Substitutions in a nanobody against a PIN family toxin

Target, a putative toxin-antitoxin system toxin from Fastidiosibacteraceae: MPIKTQQEPAEIMKVVLDTNVVYSALYSKNGASYKILTTILAQETVITCISVSLICEYEAVLKRQFDHYFIDQFLRSYIDCSEKILIAYRYRPTGCDDKDEMVLEAAINAPADYLITHNVKDFKGAKSFNLEVVTPQQFLNVLKEINHG

Starting nanobody: EVQLVESGGGLVQPGGSLRLSCAASGRTSSINGVGWYRQAPGKGRELVAGIVVKYDDPGYADSVKGRFTISRDNAKNTLYLQMNSLRPEDTAVYYCAFARYFFDLIRGDDADYWGQGTLVTVSS

Predicted starting complex, target first:
Amino acid sequence: MPIKTQQEPAEIMKVVLDTNVVYSALYSKNGASYKILTTILAQETVITCISVSLICEYEAVLKRQFDHYFIDQFLRSYIDCSEKILIAYRYRPTGCDDKDEMVLEAAINAPADYLITHNVKDFKGAKSFNLEVVTPQQFLNVLKEINHG
Amino acid sequence: EVQLVESGGGLVQPGGSLRLSCAASGRTSSINGVGWYRQAPGKGRELVAGIVVKYDDPGYADSVKGRFTISRDNAKNTLYLQMNSLRPEDTAVYYCAFARYFFDLIRGDDADYWGQGTLVTVSS
Repeated sequence: MPIKTQQEPAEIMKVVLDTNVVYSALYSKNGASYKILTTILAQETVITCISVSLICEYEAVLKRQFDHYFIDQFLRSYIDCSEKILIAYRYRPTGCDDKDEMVLEAAINAPADYLITHNVKDFKGAKSFNLEVVTPQQFLNVLKEINHG
Repeated sequence: EVQLVESGGGLVQPGGSLRLSCAASGRTSSINGVGWYRQAPGKGRELVAGIVVKYDDPGYADSVKGRFTISRDNAKNTLYLQMNSLRPEDTAVYYCAFARYFFDLIRGDDADYWGQGTLVTVSS
């Protein structure tokens, strides 16, 4: 095993975006959610993670508000740039609705470093899985600290 | 600083064809979304076709699927829209648009660069 320069600690950070963050990023370019999406696309050090169930949720929610052609293009590109997660740990005890459960399952099974959501309180159970749950603005602050190192 | 110049519009009979061109100049290296919009009189601007540049991945509005083809010539830095089987409802001013992020194309006014438009009239 080559140990050249301790390259592994600077590995790719894994994140899961709650559906409301993806929606907000597409709805307006003026908010933190848009900035997160564009910053992730510009950097090679952060990767989004997805599951089949999560992508199906994105499709259902986004196609209610946006042109189907555009959402098909967006989801194809999002999938191409994301790590695909096999769900091996499906059960969460109580408290999450079906939408939140799908997001949390993807984050746990990745495993993700961060779950990004506008509704942090909906994911209190994430603490038991060593998963940081943050708002889009809080994650922008995380990105700033990494870049300033 | 991207400048876009459309050409190829005109008057055509129903069932006819036109090919629109959009010549781009300036720095296009940061552009990842390109597309064609149209605006009929009294209506909002709508996306007709777009390409995700990174993947060369074209897509189409349902109203034009199967009749229109969007394509690029990277050597000429030019975007094309081949319009076949034209109908009177395709009458509009057609605009090309370039954006750093392809998903900015969805909001109609969010693309970073726009051409001046070229009129397509489909009439007997």

The site is mostly helical. The target's L26, Y34, L37, T38, L41, F66, F70 and F74 form a largely hydrophobic surface, which the binder covers with CDR3. Beside it, CDR2 meets the target's Y69 and the polar Q73, R76 and S77. Numbering runs sequentially along each chain, with no antibody scheme.

All structures and changes in binding here are predictions, and none is measured. Each mutant is made from and compared with the baseline, meaning the best design so far.

1. D57Y/F102S. The binder's D57 touches target Q73 and forms a salt bridge with R76, while F102 rests against target F70, Q73 and F74. Predicted affinity falls. Y57 contacts target Y69 instead, and S102 only grazes F70. Losing either the charge pair or the buried ring could account for this, and the starting design remains the baseline.

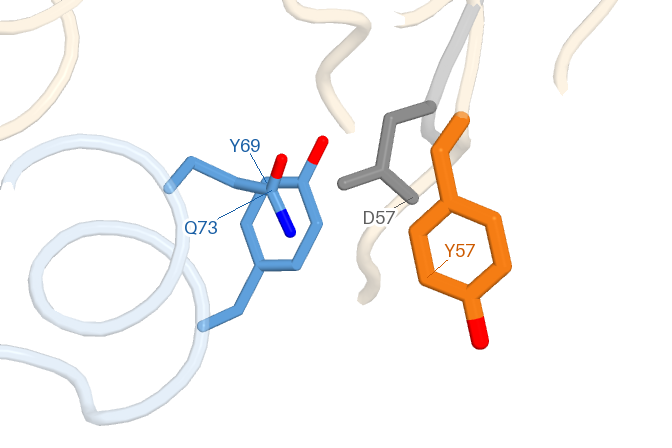
D57Y near target Y69 and Q73, with the old binder laid onto the new pose (old side chain gray, new one orange, target residues blue). These views use one predicted model apiece and draw its polar contacts as dashes; the text follows the consensus of the predictions, so the two can differ.

2. D57L/F103W. The binder's D57 again gives up its carboxylate, and F103 sits among target L26, Y34, L37, T38, L41 and F74. This mutant is a poorer predicted binder. L57 has only a backbone hydrogen bond to target Y69, and W103 keeps L26, L41 and F74 but loses the rest. Tryptophan may be too bulky here, though the missing salt bridge is an equally plausible cause.

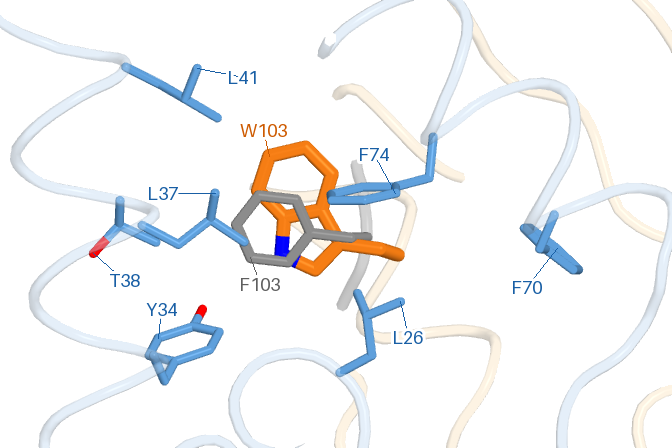
F103W among target L26, Y34, L37, T38, L41, F70 and F74.

3. V52E/G59A. In CDR2, V52 touches target Q73 and G59 makes a backbone hydrogen bond to target Y69. Predicted binding is essentially unchanged, so the baseline stays. E52 adds hydrogen bonds to target Q73 and S77, while A59 trades its hydrogen bond for contact with Y69 and F70. The new polar bonds may only repay the cost of taking glutamate out of water, or the substitutions may offset each other.

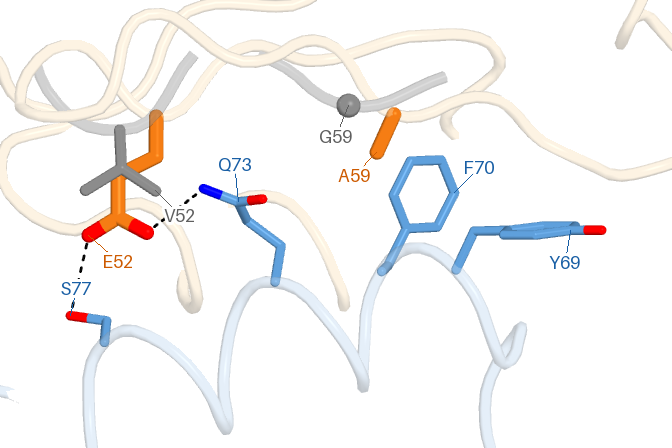
G59A and V52E with target Y69, F70, Q73 and S77.

4. G59K/D110E. The binder's G59 bonds to target Y69 through the backbone, and D110 lies against target K29, also with a backbone hydrogen bond. Predicted affinity falls sharply. No reliable bound arrangement emerges, so there are no new contacts to read. I suspect the long lysine is harder to accommodate than the conservative glutamate, but this pair cannot separate them.

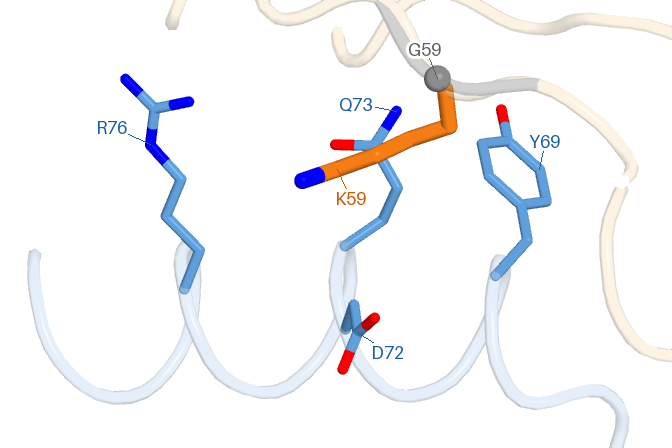
G59K near target Y69, D72, Q73 and R76, with the mutant laid onto the earlier design's pose.

5. G50V/R107A. The binder's G50 just brushes target Y69, and R107 hydrogen bonds to the backbone of target L26. Predicted binding is much weaker, and the nanobody cannot be placed with confidence. Alanine cannot reproduce an arginine side chain's hydrogen bonding, and valine may crowd the space that glycine leaves open.

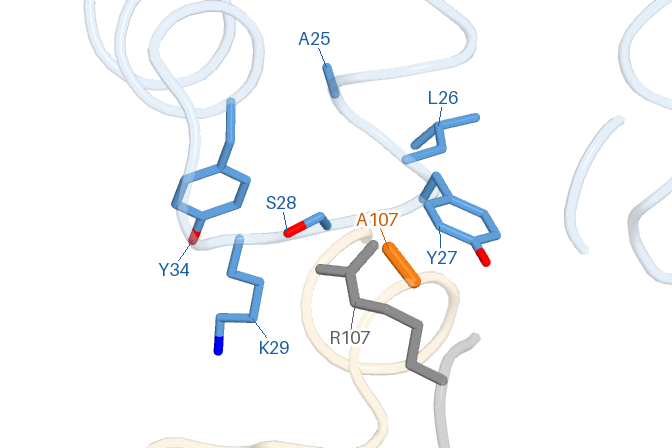
R107A beside target A25, L26, Y27, S28, K29 and Y34.

6. D57Y/Y101D. The binder's D57 pairs with target R76, and Y101 leans on target T38 and L41. The modelled interface deteriorates badly, leaving no trustworthy docking. D57Y also appears in mutant 1, where the complex still holds together, so a carboxylate beside the hydrophobic surface may add a penalty of its own.

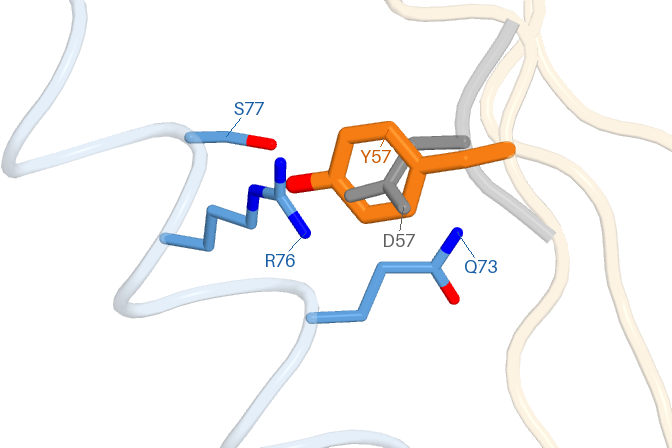
D57Y with target Q73, R76 and S77.

7. Y55R/D104P. The binder's Y55 touches target S77, while D104 lies against target Y34 and hydrogen bonds to it. The result is a far poorer predicted binder whose position on the target is uncertain. Proline lacks aspartate's hydrogen bonding groups and could distort CDR3, but the arginine's share cannot be judged from this mutant.

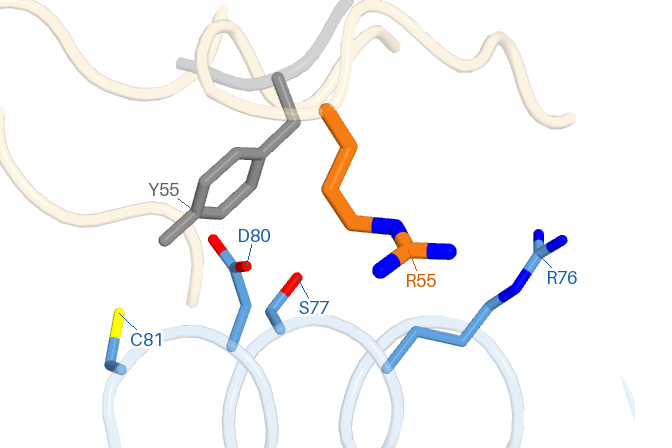
Y55R with target R76, S77, D80 and C81.

8. G59S/I106P. The binder's G59 has its backbone bond to target Y69, and I106 nestles against target F66 and F70. Predicted affinity drops steeply. S59 touches Y69 without that bond, and P106 keeps F70 but loses F66. Reduced hydrophobic cover and a constrained loop are likely costs, although the serine may contribute too.

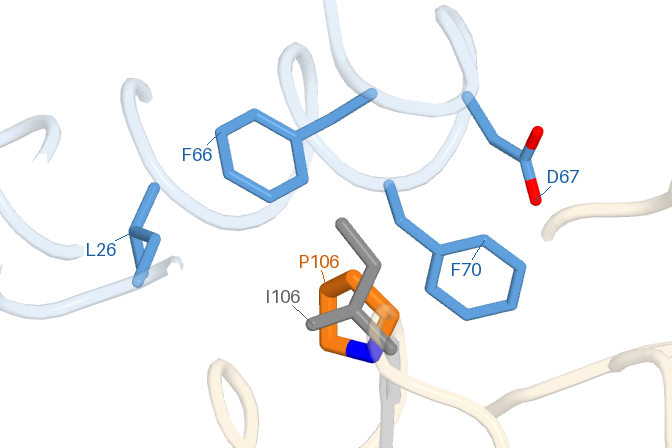
I106P near target L26, F66, D67 and F70.

9. Y101S/F102W. These neighboring CDR3 rings cover target T38 and L41 (Y101) and target F70, Q73 and F74 (F102). Predicted binding is far weaker, with no dependable model of the complex. Shrinking one side chain while enlarging the next may spoil the loop's fit, and neither can be blamed individually.

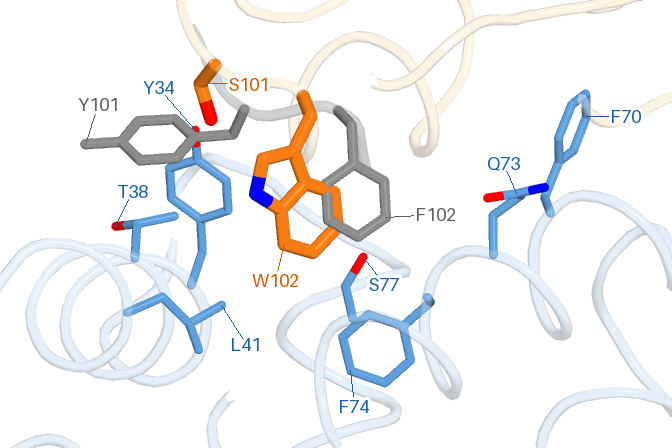
F102W and Y101S with target Y34, T38, L41, F70, Q73, F74 and S77.

10. F103I. The binder's F103 occupies the hollow lined by target L26, Y34, L37, T38, L41 and F74. Predicted affinity rises, and F103I enters the baseline. I103 contacts L26, Y34 and F74. Elsewhere, binder D62 reaches target Y69 and binder Y101 leaves L41. The shorter reach of isoleucine does not by itself explain a gain, but a compact hydrophobic side chain may let the nanobody seat more comfortably.

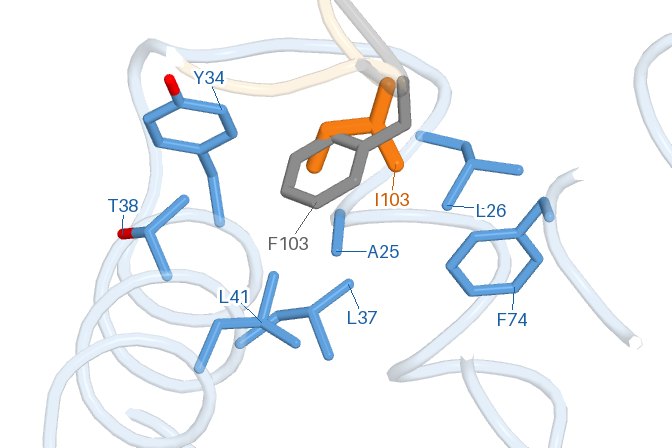
F103I among target A25, L26, Y34, L37, T38, L41 and F74.

11. Y55R. In the current baseline, the binder's Y55 touches target S77 and D80 and hydrogen bonds to D80. The modelled interface improves, so this substitution is carried forward. R55 forms a salt bridge with D80 and lies along S77 and R76. The charge pair apparently outweighs having the target's positive R76 so close. This points to D104P as the trouble in mutant 7, though that mutant still has F103.

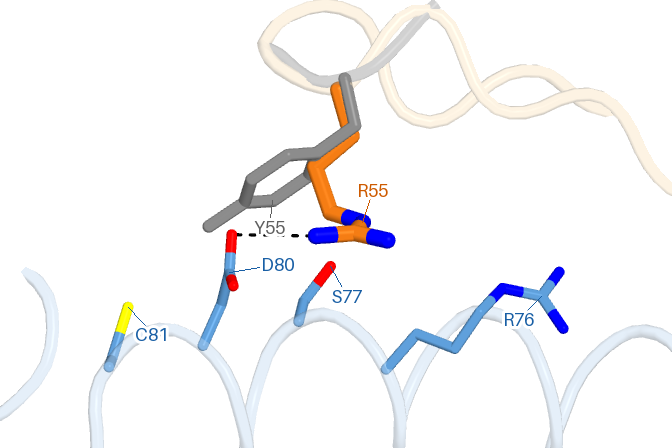
Y55R beside target R76, S77, D80 and C81.

12. I103N. The binder's I103 sits against target L26, Y34 and F74. Predicted affinity falls a long way, and no convincing complex is found. Asparagine is roughly similar in size but polar, so its amide would probably shed water without finding good partners. Being smaller than phenylalanine seems to help only if the side chain stays hydrophobic.

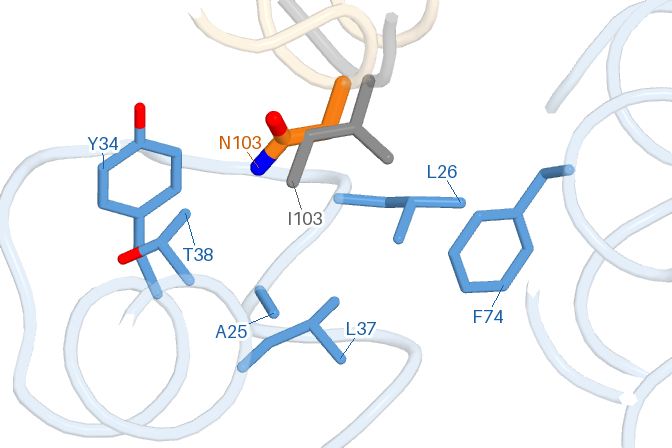
I103N near target A25, L26, Y34, L37, T38 and F74, with the mutant laid onto the earlier design's pose.

13. Y101H. The binder's Y101 now touches only target T38. Predicted binding holds about steady, and the baseline keeps its tyrosine. H101 makes the same contact, so a smaller ring seems sufficient. The aspartate and serine of mutants 6 and 9 have no ring, but both come with another substitution.

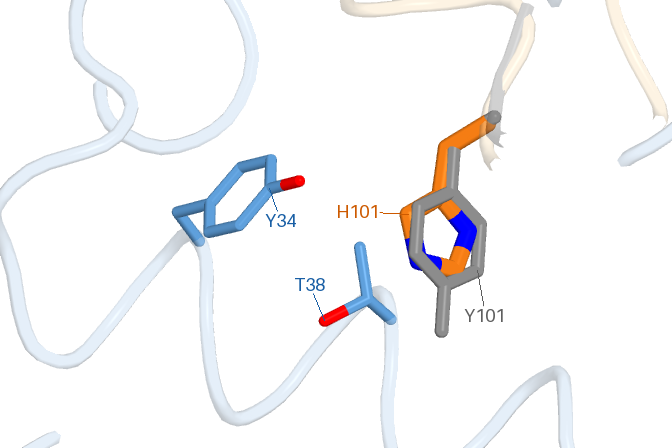
Y101H with target Y34 and T38.

14. N32T/Y101H. The binder's N32, in CDR1, has no persistent contact with the target, and Y101 touches target T38. This is a better predicted binder, and both substitutions join the baseline. T32 also makes no lasting contact, and H101 stays on T38. Framework residues L47 and A61 shift from target F70 to Y69, with L47 gaining a backbone hydrogen bond, while binder F102 leaves target Q73. Since Y101H alone is neutral, N32T probably supplies the gain, alone or together with the histidine, perhaps by adjusting the loops indirectly.

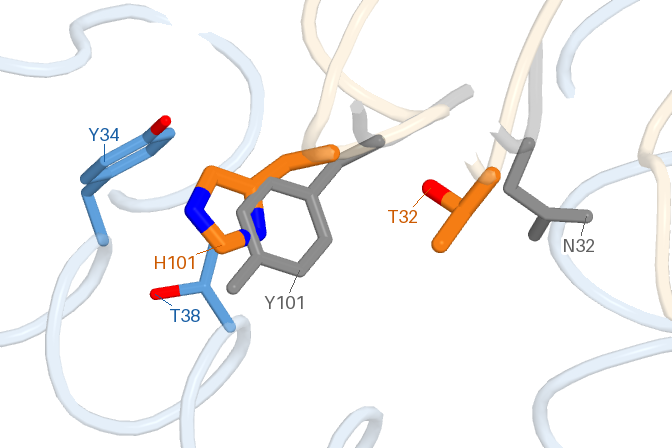
Y101H and N32T, with target Y34 and T38.

15. G59W. The binder's G59 now only skims target Y69 and Q73. The modelled interface deteriorates severely, and the bound position becomes unreliable. Those faint contacts might suggest room to fill, but the glycine more likely allows a close approach to the helix. Of the replacements tried, only alanine, paired with V52E, appears in a mutant that holds its ground.

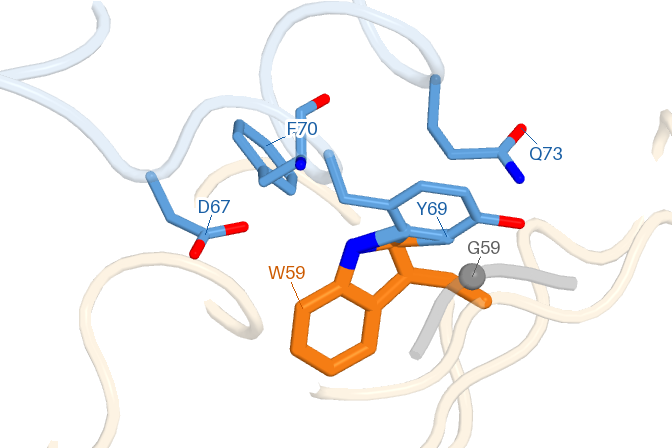
G59W near target D67, Y69, F70 and Q73.

16. R55Y. The binder's R55 touches target R76 and S77 and forms the salt bridge with D80. With tyrosine restored, predicted binding is much weaker. Y55 still touches R76 and S77 and hydrogen bonds to D80 and the S77 backbone. Binder L47 loses target Y69, and binder G50 switches its backbone bond from target Q73 to Y69. As in mutant 11, neutral hydrogen bonds seem a poor replacement for the charge pair.

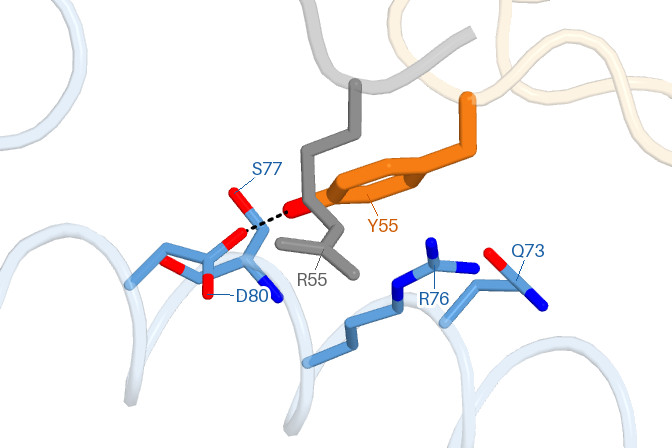
R55Y with target Q73, R76, S77 and D80.

The best design overall is mutant 14, which carries N32T/Y55R/Y101H/F103I. It is a far better predicted binder than the start, and its interface is modelled with confidence.

Final nanobody: EVQLVESGGGLVQPGGSLRLSCAASGRTSSITGVGWYRQAPGKGRELVAGIVVKRDDPGYADSVKGRFTISRDNAKNTLYLQMNSLRPEDTAVYYCAFARHFIDLIRGDDADYWGQGTLVTVSS

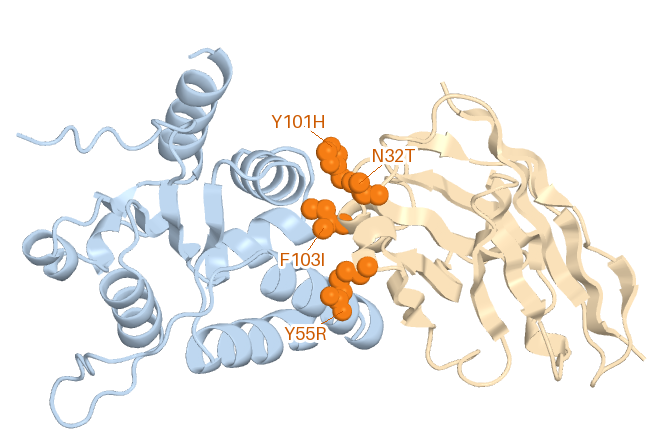
The whole final complex, with the target pale blue, the binder pale orange and the side chains that differ from the start as orange spheres.

For this target, the predictions favor a hydrophobic CDR3 with well-matched side chain sizes. The clearest preference is isoleucine at binder position 103, which ends up against target L26, Y34, L37, T38 and F74. The best design also keeps F102 on target L41, F74 and S77, and I106 on target F66 and F70. Either tyrosine or histidine serves at 101. Around this core, binder D104 hydrogen bonds to target Y34 and binder R107 to the L26 backbone.

In CDR2, the predictions favor complementary charges: binder R55 for target D80, and binder D57 for target R76. Glycines at binder positions 50 and 59 probably help CDR2 and the framework lie close to target Y69 and Q73. Threonine at 32 appears useful without touching the target.

The substitutions most clearly disfavored are a polar amide at binder position 103, a bulky ring at 59 and a return to tyrosine at 55. Prolines at 104 or 106, tryptophan at 102 or 103, and removal of D57 or R107 also look risky for predicted binding, although that evidence comes only from paired substitutions.